Client: The target is a cyanovirin-N domain-containing protein from Penicillium.

Target sequence: MPRDKYSSLEHGKMGFHKSSMGIRLKDQHILTAYCKRPSGEAVYSELDLNNFLGTRKGDFAWGNRDFMKQARNIDFKLEGPENEPVLHADLDDGEGHMKQRQVNLGSCIMNEDGNLSFMQCF

Starting minibinder: MSESERRRLERRLRELQKNYAGLSDLLEELQEEAKEAENPSQEIKDMIEVAKTMARIKEQIQEIEDQL

Modelled complex:
Amino acid sequence: MPRDKYSSLEHGKMGFHKSSMGIRLKDQHILTAYCKRPSGEAVYSELDLNNFLGTRKGDFAWGNRDFMKQARNIDFKLEGPENEPVLHADLDDGEGHMKQRQVNLGSCIMNEDGNLSFMQCF
Amino acid sequence: MSESERRRLERRLRELQKNYAGLSDLLEELQEEAKEAENPSQEIKDMIEVAKTMARIKEQIQEIEDQL
């Protein structure tokens, strides 16, 4: 890999959204999609974000868990010219202040042969 | 064909049928979204991709049914 530690790990790796259809957030914490396989078919897949996404000091943190415990007003949208899968929420900063935050789910979630999977991107 | 191979094919068939039905529901949802959108170009693009995928799944279903 010719890139630095984290940028180079994203070289040649594309987020799940580029090969998935019907991307939704079920029950505010379960990412769902029909993920394409190289054969051209698609497989329904679910991934519980609470298992690998949490919060740290009022911001989203990959590799942590249970982000919902600190989150309110959870909303999910495909945004921007690349239809990026962005999760929005108000997060508690630990001092009683709720701050608007967002995280691009495509940065660390991949489509592996029809399965949504968390790939440690750092 | 062995019993284990038949069971594997039957499980795959059920999975494909479930995914086909789910994509059919998604296609209907996208059709409704396209009717309501002022600029439905993304919805139409998504519908085309879903339809292509459904056609591919239908081919795979037929291939398995021919073996069973």

All structures and outcomes here are computed predictions, with no experiment behind them.

What happens with leucine 23 to alanine and glutamate 29 to methionine, in the binder's first helix?

Consultant: The variant ranks far lower than the starting design. Originally, Leu23 rests against the target's Tyr34 and Glu29 forms a salt bridge with its Arg24. After the replacements, no reliable pose emerges, and their effects cannot be separated. The start remains the parent, the best design so far, which only a higher-ranking variant displaces.

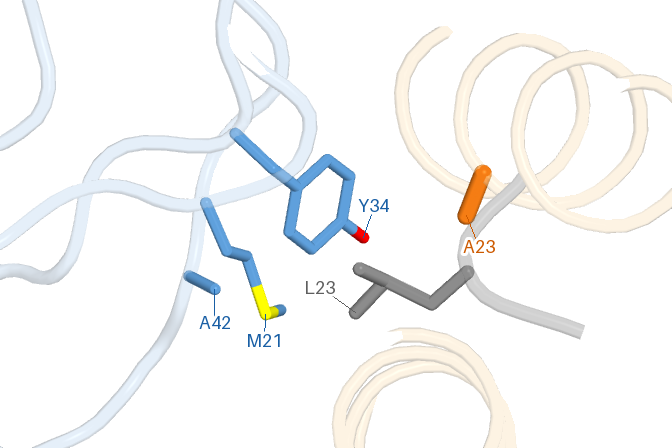
Leucine 23 to alanine near target Met21, Tyr34 and Ala42, with the old side chain gray, the new one orange and target residues blue. Dashes in these pictures mark polar contacts in a single prediction; the text counts only contacts that most of the models share.

Client: What about glutamate 49 to leucine with arginine 56 to serine, in the second helix?

Consultant: That pair ranks far lower. Leu49 still touches target Met21 but cannot keep the salt bridge to target Lys36. The short Ser56 loses arginine's hydrogen bond to the target's Ser39 backbone and only grazes its Gly40. Binder Asn19 and Thr53 also lose contacts, suggesting a wider disturbance.

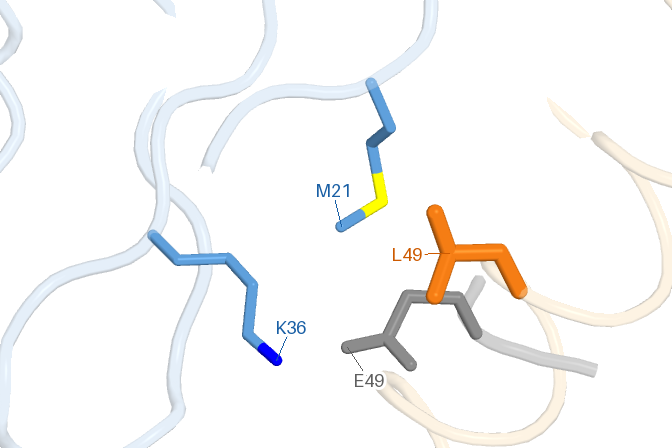
Glutamate 49 to leucine, with target Met21 and Lys36.

Client: And asparagine 19 to glutamate in the first helix, with glutamine 60 to lysine in the second?

Consultant: It ranks lower than the parent. Lys60 gains a salt bridge to target Glu41 and a hydrogen bond to the target's Ser39 backbone. However, Asn19 hydrogen-bonds to the backbone of target Ala42 and Tyr44, whereas Glu19 simply lies against Ala42. Losing the amide, a hydrogen-bond donor, may outweigh the gains.

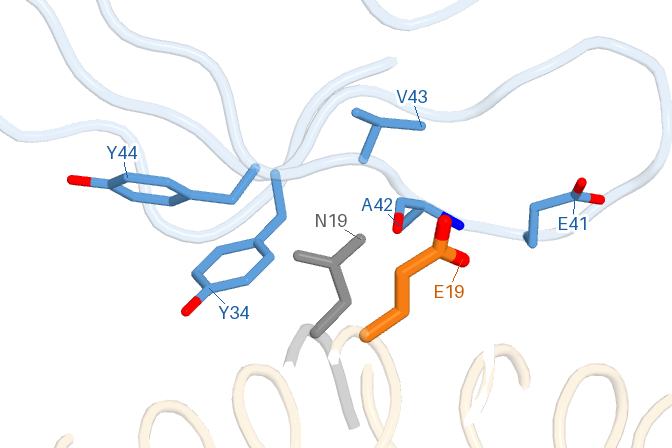
Asparagine 19 to glutamate, beside target Ala42, Val43 and Tyr44.

Client: How does leucine 23 to phenylalanine fare alongside glutamine 42 to asparagine, in the second helix?

Consultant: Much lower in rank. In the parent, Leu23 meets target Tyr34, while Gln42 only brushes target Asn83. The variant cannot be placed with confidence, so its contacts are unknown.

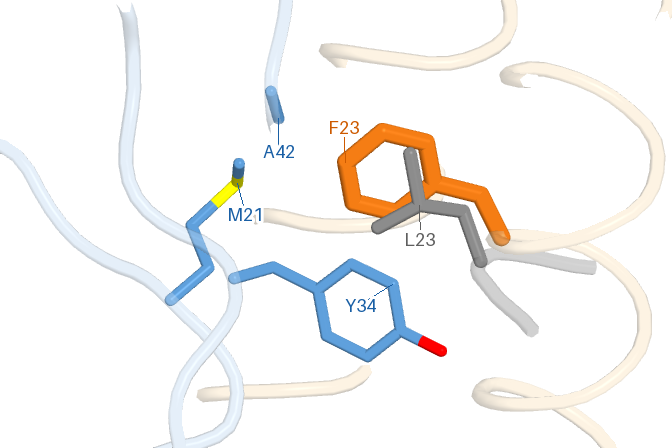
Leucine 23 to phenylalanine, near target Met21, Tyr34 and Ala42.

Client: Suppose the first helix takes glutamate 15 to arginine and glutamate 29 to aspartate.

Consultant: The result ranks far lower. Glu15 scarcely reaches target Val43; Arg15 pairs with target Glu41 but also approaches the target's Arg37, which may repel it. The shorter Asp29 loses the bridge to target Arg24. Elsewhere, binder Asn19 comes away from target Val43, and binder Leu26 from target Met21.

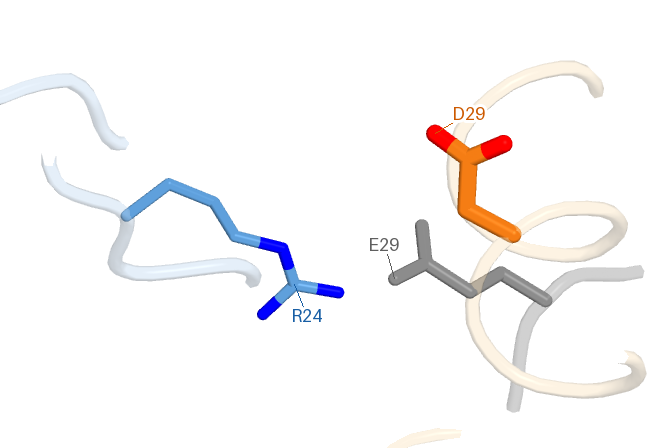
Glutamate 29 to aspartate, with target Arg24.

Client: What does glutamate 15 to isoleucine do alone?

Consultant: It ranks lower. Glutamate's faint touch on target Val43 gives way to no lasting contact, and binder Asn19 again loses its packing against Val43. These small changes do not clearly explain the drop.

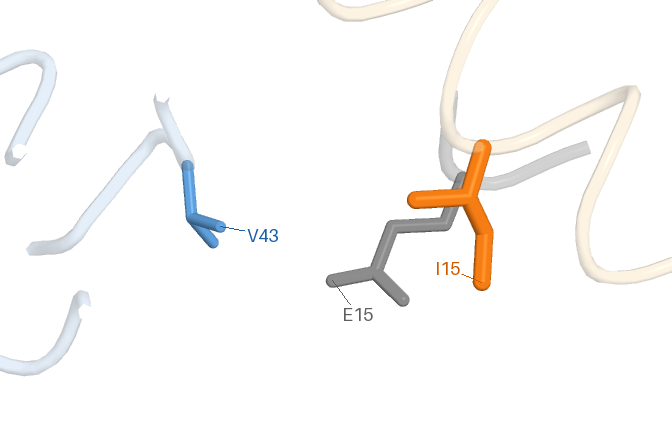
Glutamate 15 to isoleucine, near target Val43.

Client: And glutamate 29 to glutamine?

Consultant: The ranking is essentially unchanged, so the parent keeps Glu29. Neutral glutamine only skims target Arg24, giving up the salt bridge. That bridge therefore seems dispensable, and its loss alone is unlikely to explain the earlier drops involving this position.

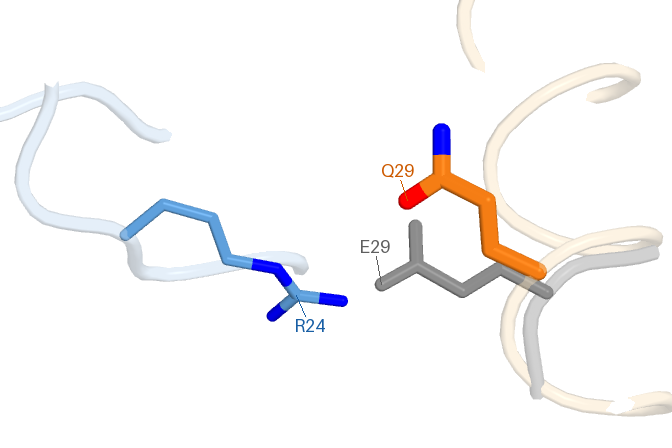
Glutamate 29 to glutamine, beside target Arg24.

Client: What about leucine 23 to phenylalanine by itself?

Consultant: Even alone, it ranks far lower. Leucine's fit against target Tyr34 gives way to an uncertain pose. Both side chains are hydrophobic, so shape is the likely problem: a larger, rigid ring may not fit here.

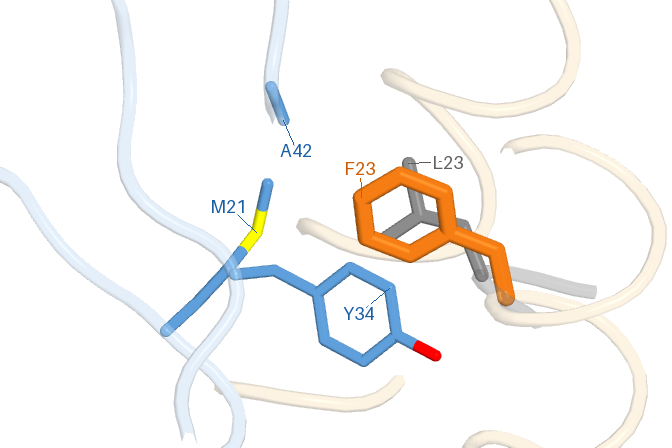
Leucine 23 to phenylalanine, with target Met21, Tyr34 and Ala42.

Client: And leucine 23 to phenylalanine together with glutamate 33 to tryptophan, further along that helix?

Consultant: This too ranks far lower. Tryptophan removes the charge that pairs Glu33 with target Arg24, and no dependable pose results. Since Phe23 alone causes a large drop, this says little about position 33.

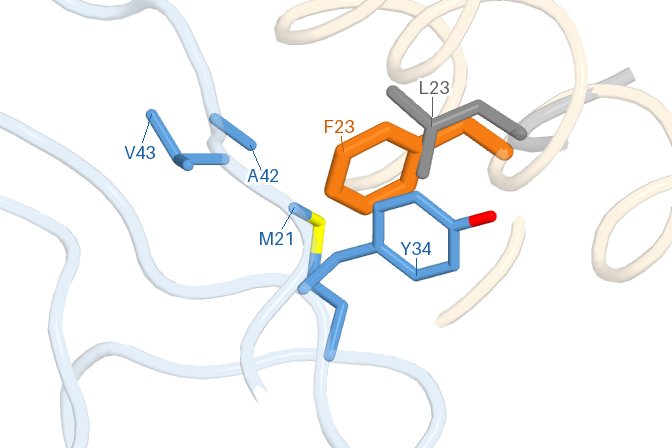
Leucine 23 to phenylalanine, laid onto the parent's pose near target Met21, Tyr34, Ala42 and Val43.

Client: How about leucine 23 to isoleucine with leucine 26 to methionine, a helical turn away?

Consultant: Together they rank far lower. The parent's leucines cover target Tyr34, Met21 and Gly22, while the variant has no convincing placement. Both replacements are nonpolar, which suggests that this patch depends on precise shape, though either could be responsible.

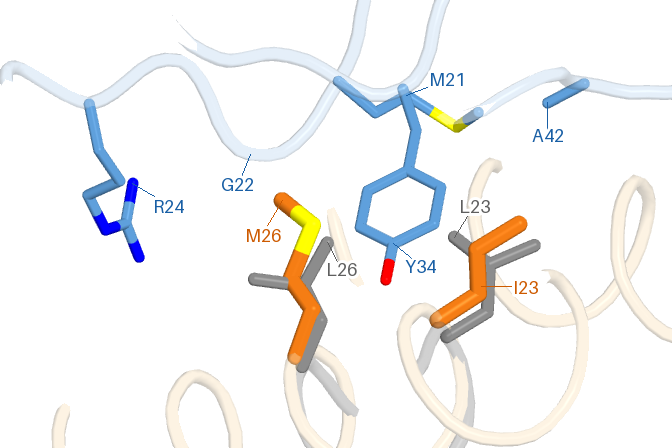
Leucine 23 to isoleucine and leucine 26 to methionine, laid onto the parent's pose near target Met21, Gly22 and Tyr34.

Client: What comes of aspartate 46 to glutamate and threonine 53 to valine, in the second helix?

Consultant: This variant ranks higher and becomes the parent. Asp46 has no steady partner, but the longer Glu46 hydrogen-bonds to the backbone of target Gly22. Val53 has a methyl in place of threonine's hydroxyl, keeps the packing against target Met21, Glu41 and Ala42, and adds target Lys36. Binder Gln42 gains a hydrogen bond to target Asn83, while binder Asn19 leaves target Val43. Longer reach and a more nonpolar surface may both help, but neither replacement is isolated.

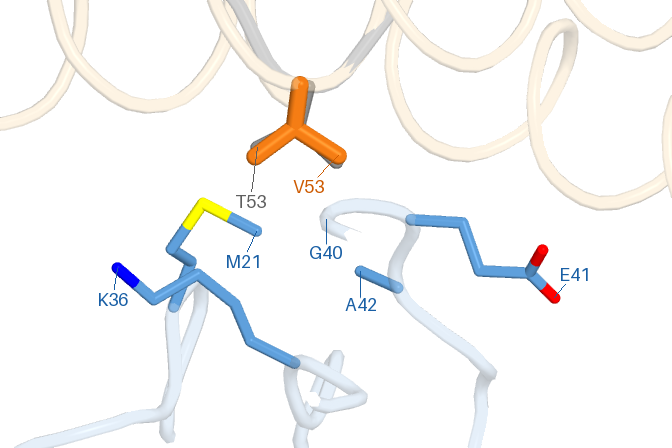
Threonine 53 to valine, among target Met21, Lys36, Glu41 and Ala42.

Client: On that parent, what about leucine 26 to arginine and glutamine 42 to asparagine?

Consultant: The combination ranks far lower. With no trustworthy pose, neither Leu26's packing against target Met21 and Gly22 nor Gln42's bond to target Asn83 has a clear counterpart. A charge in the leucine's place may be costly, though the shorter Asn42 could contribute.

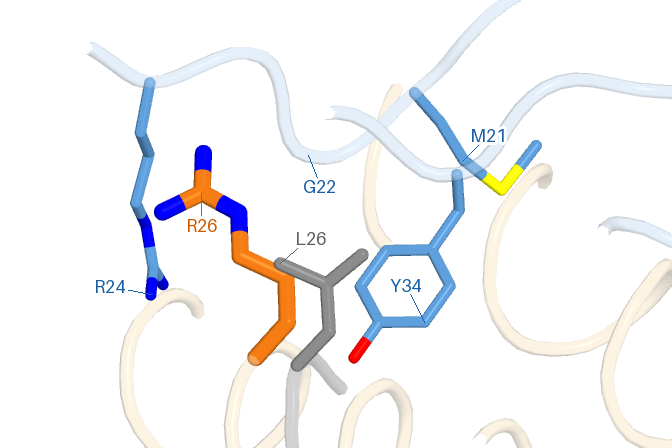
Leucine 26 to arginine, near target Met21, Gly22, Arg24 and Tyr34.

Client: And leucine 26 to lysine with arginine 56 to serine?

Consultant: That also ranks far lower. Lys26 trades target Met21 and Gly22 for target Tyr34 and sits near the target's positive Arg24. Ser56 barely reaches target Gly40, where Arg56 packs. Binder Glu46 abandons Gly22 and takes over from binder Glu29 at Arg24, and the bond to target Asn83 disappears. Repulsion and lost packing are both plausible causes.

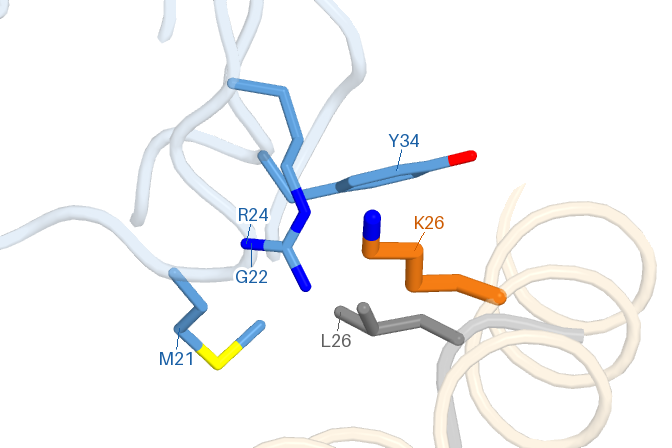
Leucine 26 to lysine, with target Met21, Gly22, Arg24 and Tyr34.

Client: What does glutamine 42 to phenylalanine give?

Consultant: A higher-ranking variant, which is carried forward. The hydrogen bond to target Asn83 gives way to a ring lying against both Asn83 and target Leu78, and binder Glu46 now also touches target Met21. Covering the nonpolar leucine seems to be worth more than the polar bond.

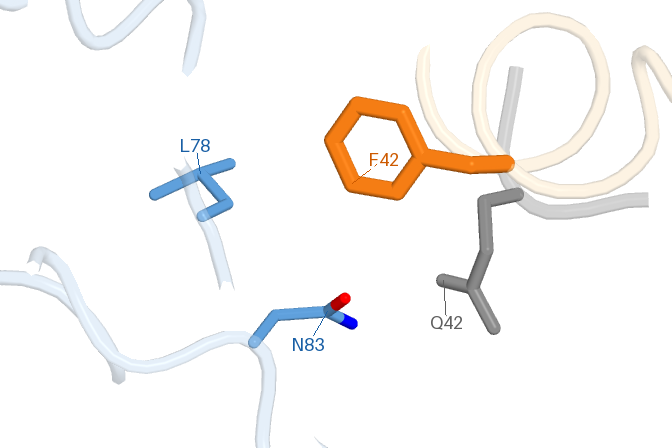
Glutamine 42 to phenylalanine, beside target Leu78 and Asn83.

Client: And glutamate 49 to aspartate?

Consultant: It ranks about level with the parent, and Glu49 stays. Either acid touches target Met21 and forms the salt bridge with target Lys36, so the exact length appears to matter little.

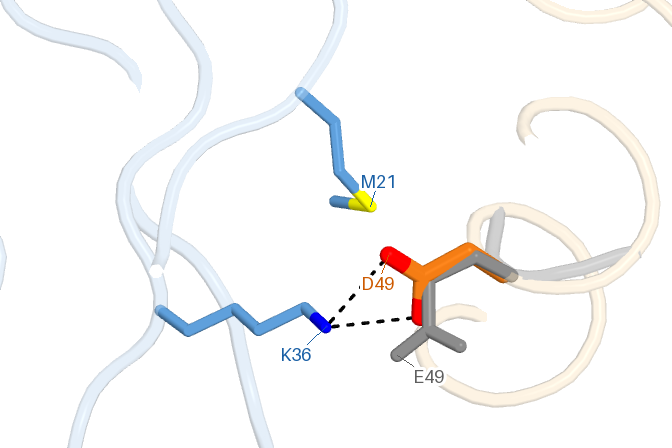
Glutamate 49 to aspartate, near target Met21 and Lys36.

Client: How does glutamine 60 to methionine fare?

Consultant: Methionine ranks higher, making this the new parent. Gln60 both hydrogen-bonds to and leans on target Glu41; Met60 keeps only the packing. Binder Asn19 also loses its bond to the backbone of target Ala42. A nonpolar chain may suit the carbon portion of Glu41, but the contacts alone do not explain the gain.

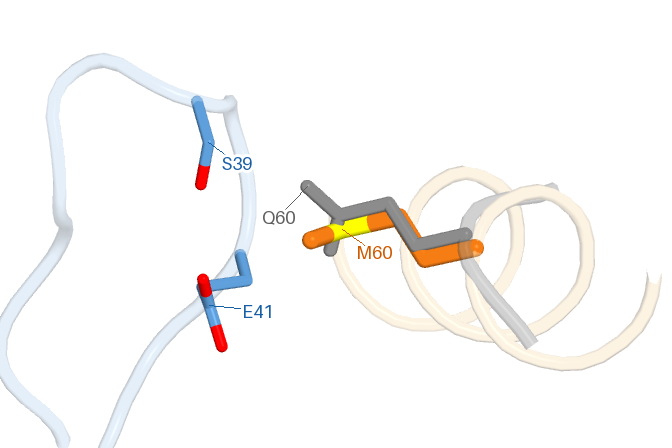
Glutamine 60 to methionine, with target Ser39 and Glu41.

Client: What about isoleucine 57 to leucine, a turn earlier in the same helix?

Consultant: The rank hardly moves, and Ile57 is retained. Both isomers rest against target Glu41, so this position apparently tolerates a change in branching.

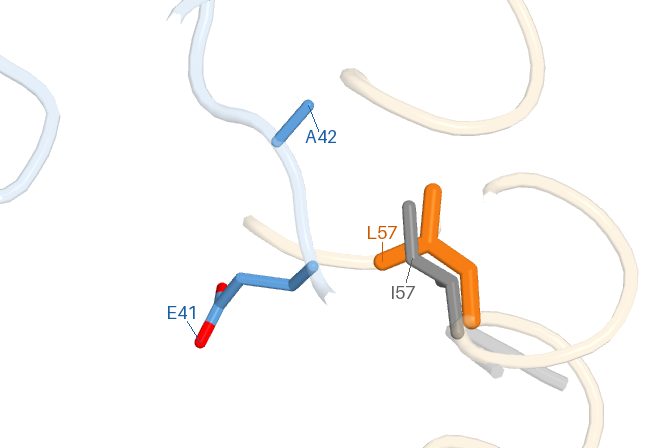
Isoleucine 57 to leucine, beside target Glu41 and Ala42.

Client: And valine 53 to phenylalanine?

Consultant: That one ranks lower. The ring keeps valine's contacts with target Met21, Glu41 and Ala42 and also reaches target Lys36 and Gly40. Binder Leu16 and Leu23 gain packing too, but binder Asn19 loses its hydrogen bond to the target's Tyr44 backbone. The bulk may shift the first helix, at a cost that extra contact does not repay.

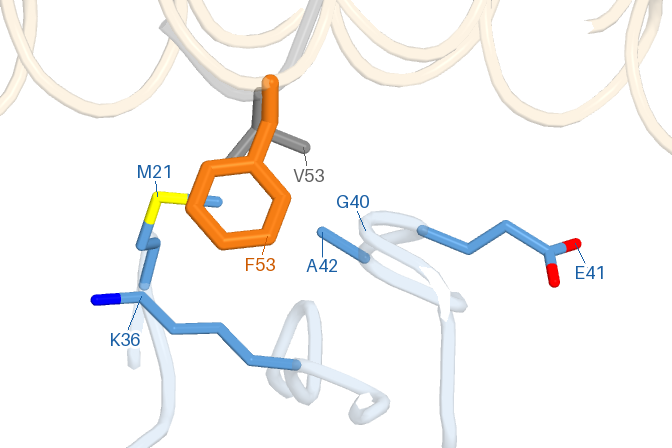
Valine 53 to phenylalanine, among target Met21, Lys36, Gly40, Glu41 and Ala42.

Client: What happens with asparagine 19 to tryptophan and glutamate 49 to alanine?

Consultant: The pair ranks far lower than the parent. It removes the amide that bonds to target Tyr44 and the acid that pairs with target Lys36, and the pose becomes unreliable. Either loss, or tryptophan's bulk, could be responsible.

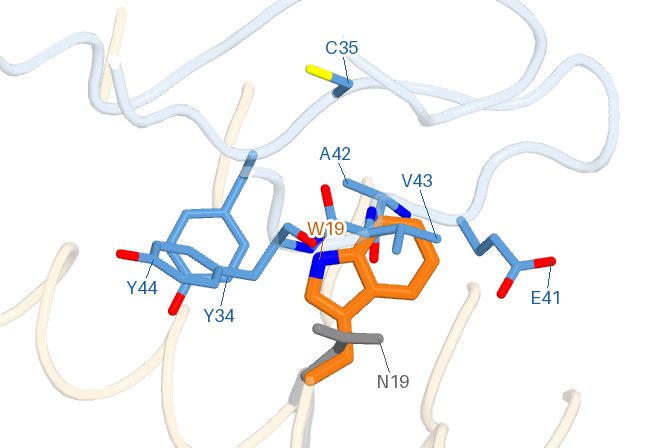
Asparagine 19 to tryptophan, laid onto the parent's pose near target Tyr34, Ala42, Val43 and Tyr44.

Client: Which design is best overall?

Consultant: The one combining aspartate 46 to glutamate, threonine 53 to valine, glutamine 42 to phenylalanine and glutamine 60 to methionine, all in the second helix. It ranks far higher than the start, and its interface is predicted with confidence.

Final sequence: MSESERRRLERRLRELQKNYAGLSDLLEELQEEAKEAENPSFEIKEMIEVAKVMARIKEMIQEIEDQL

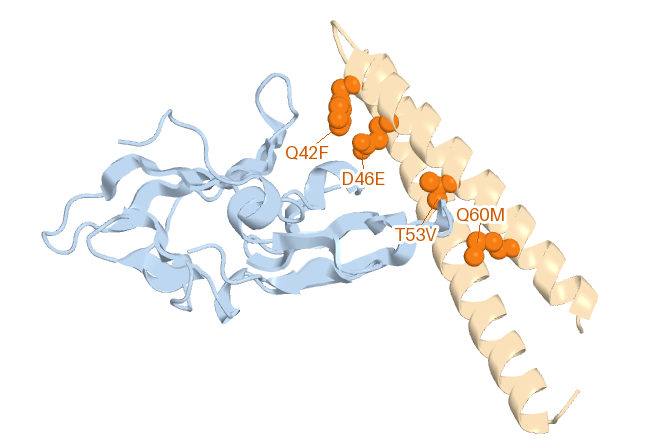
The whole final complex, with the target pale blue, the binder pale orange and side chains that differ from the start as orange spheres.

Client: So what does this target want from a binder?

Consultant: On the first helix, the predictions favor keeping Leu23 and Leu26 over the target's Tyr34, Met21 and Gly22, and the small amide of Asn19 at its Tyr44 backbone. Binder Glu29 and Glu33 pair with target Arg24, although glutamine serves about as well at 29. Binder Glu15 is preferred to isoleucine despite making little contact.

On the second helix, they favor an aromatic ring at 42 against target Leu78 and Asn83, and the combination of Glu46 at target Gly22 with a compact Val53 over target Met21, Glu41 and Ala42. Either acid at 49 suits target Lys36. Beside target Glu41, they support methionine at 60 and isoleucine or leucine at 57, with Arg56 reaching the target's Ser39 backbone.

They disfavor phenylalanine at binder position 53 and especially at 23. Other replacements for Leu23 or Asn19, a positive charge at 26, a nonpolar residue at 49 and serine at 56 also look risky, though that evidence comes only from paired replacements.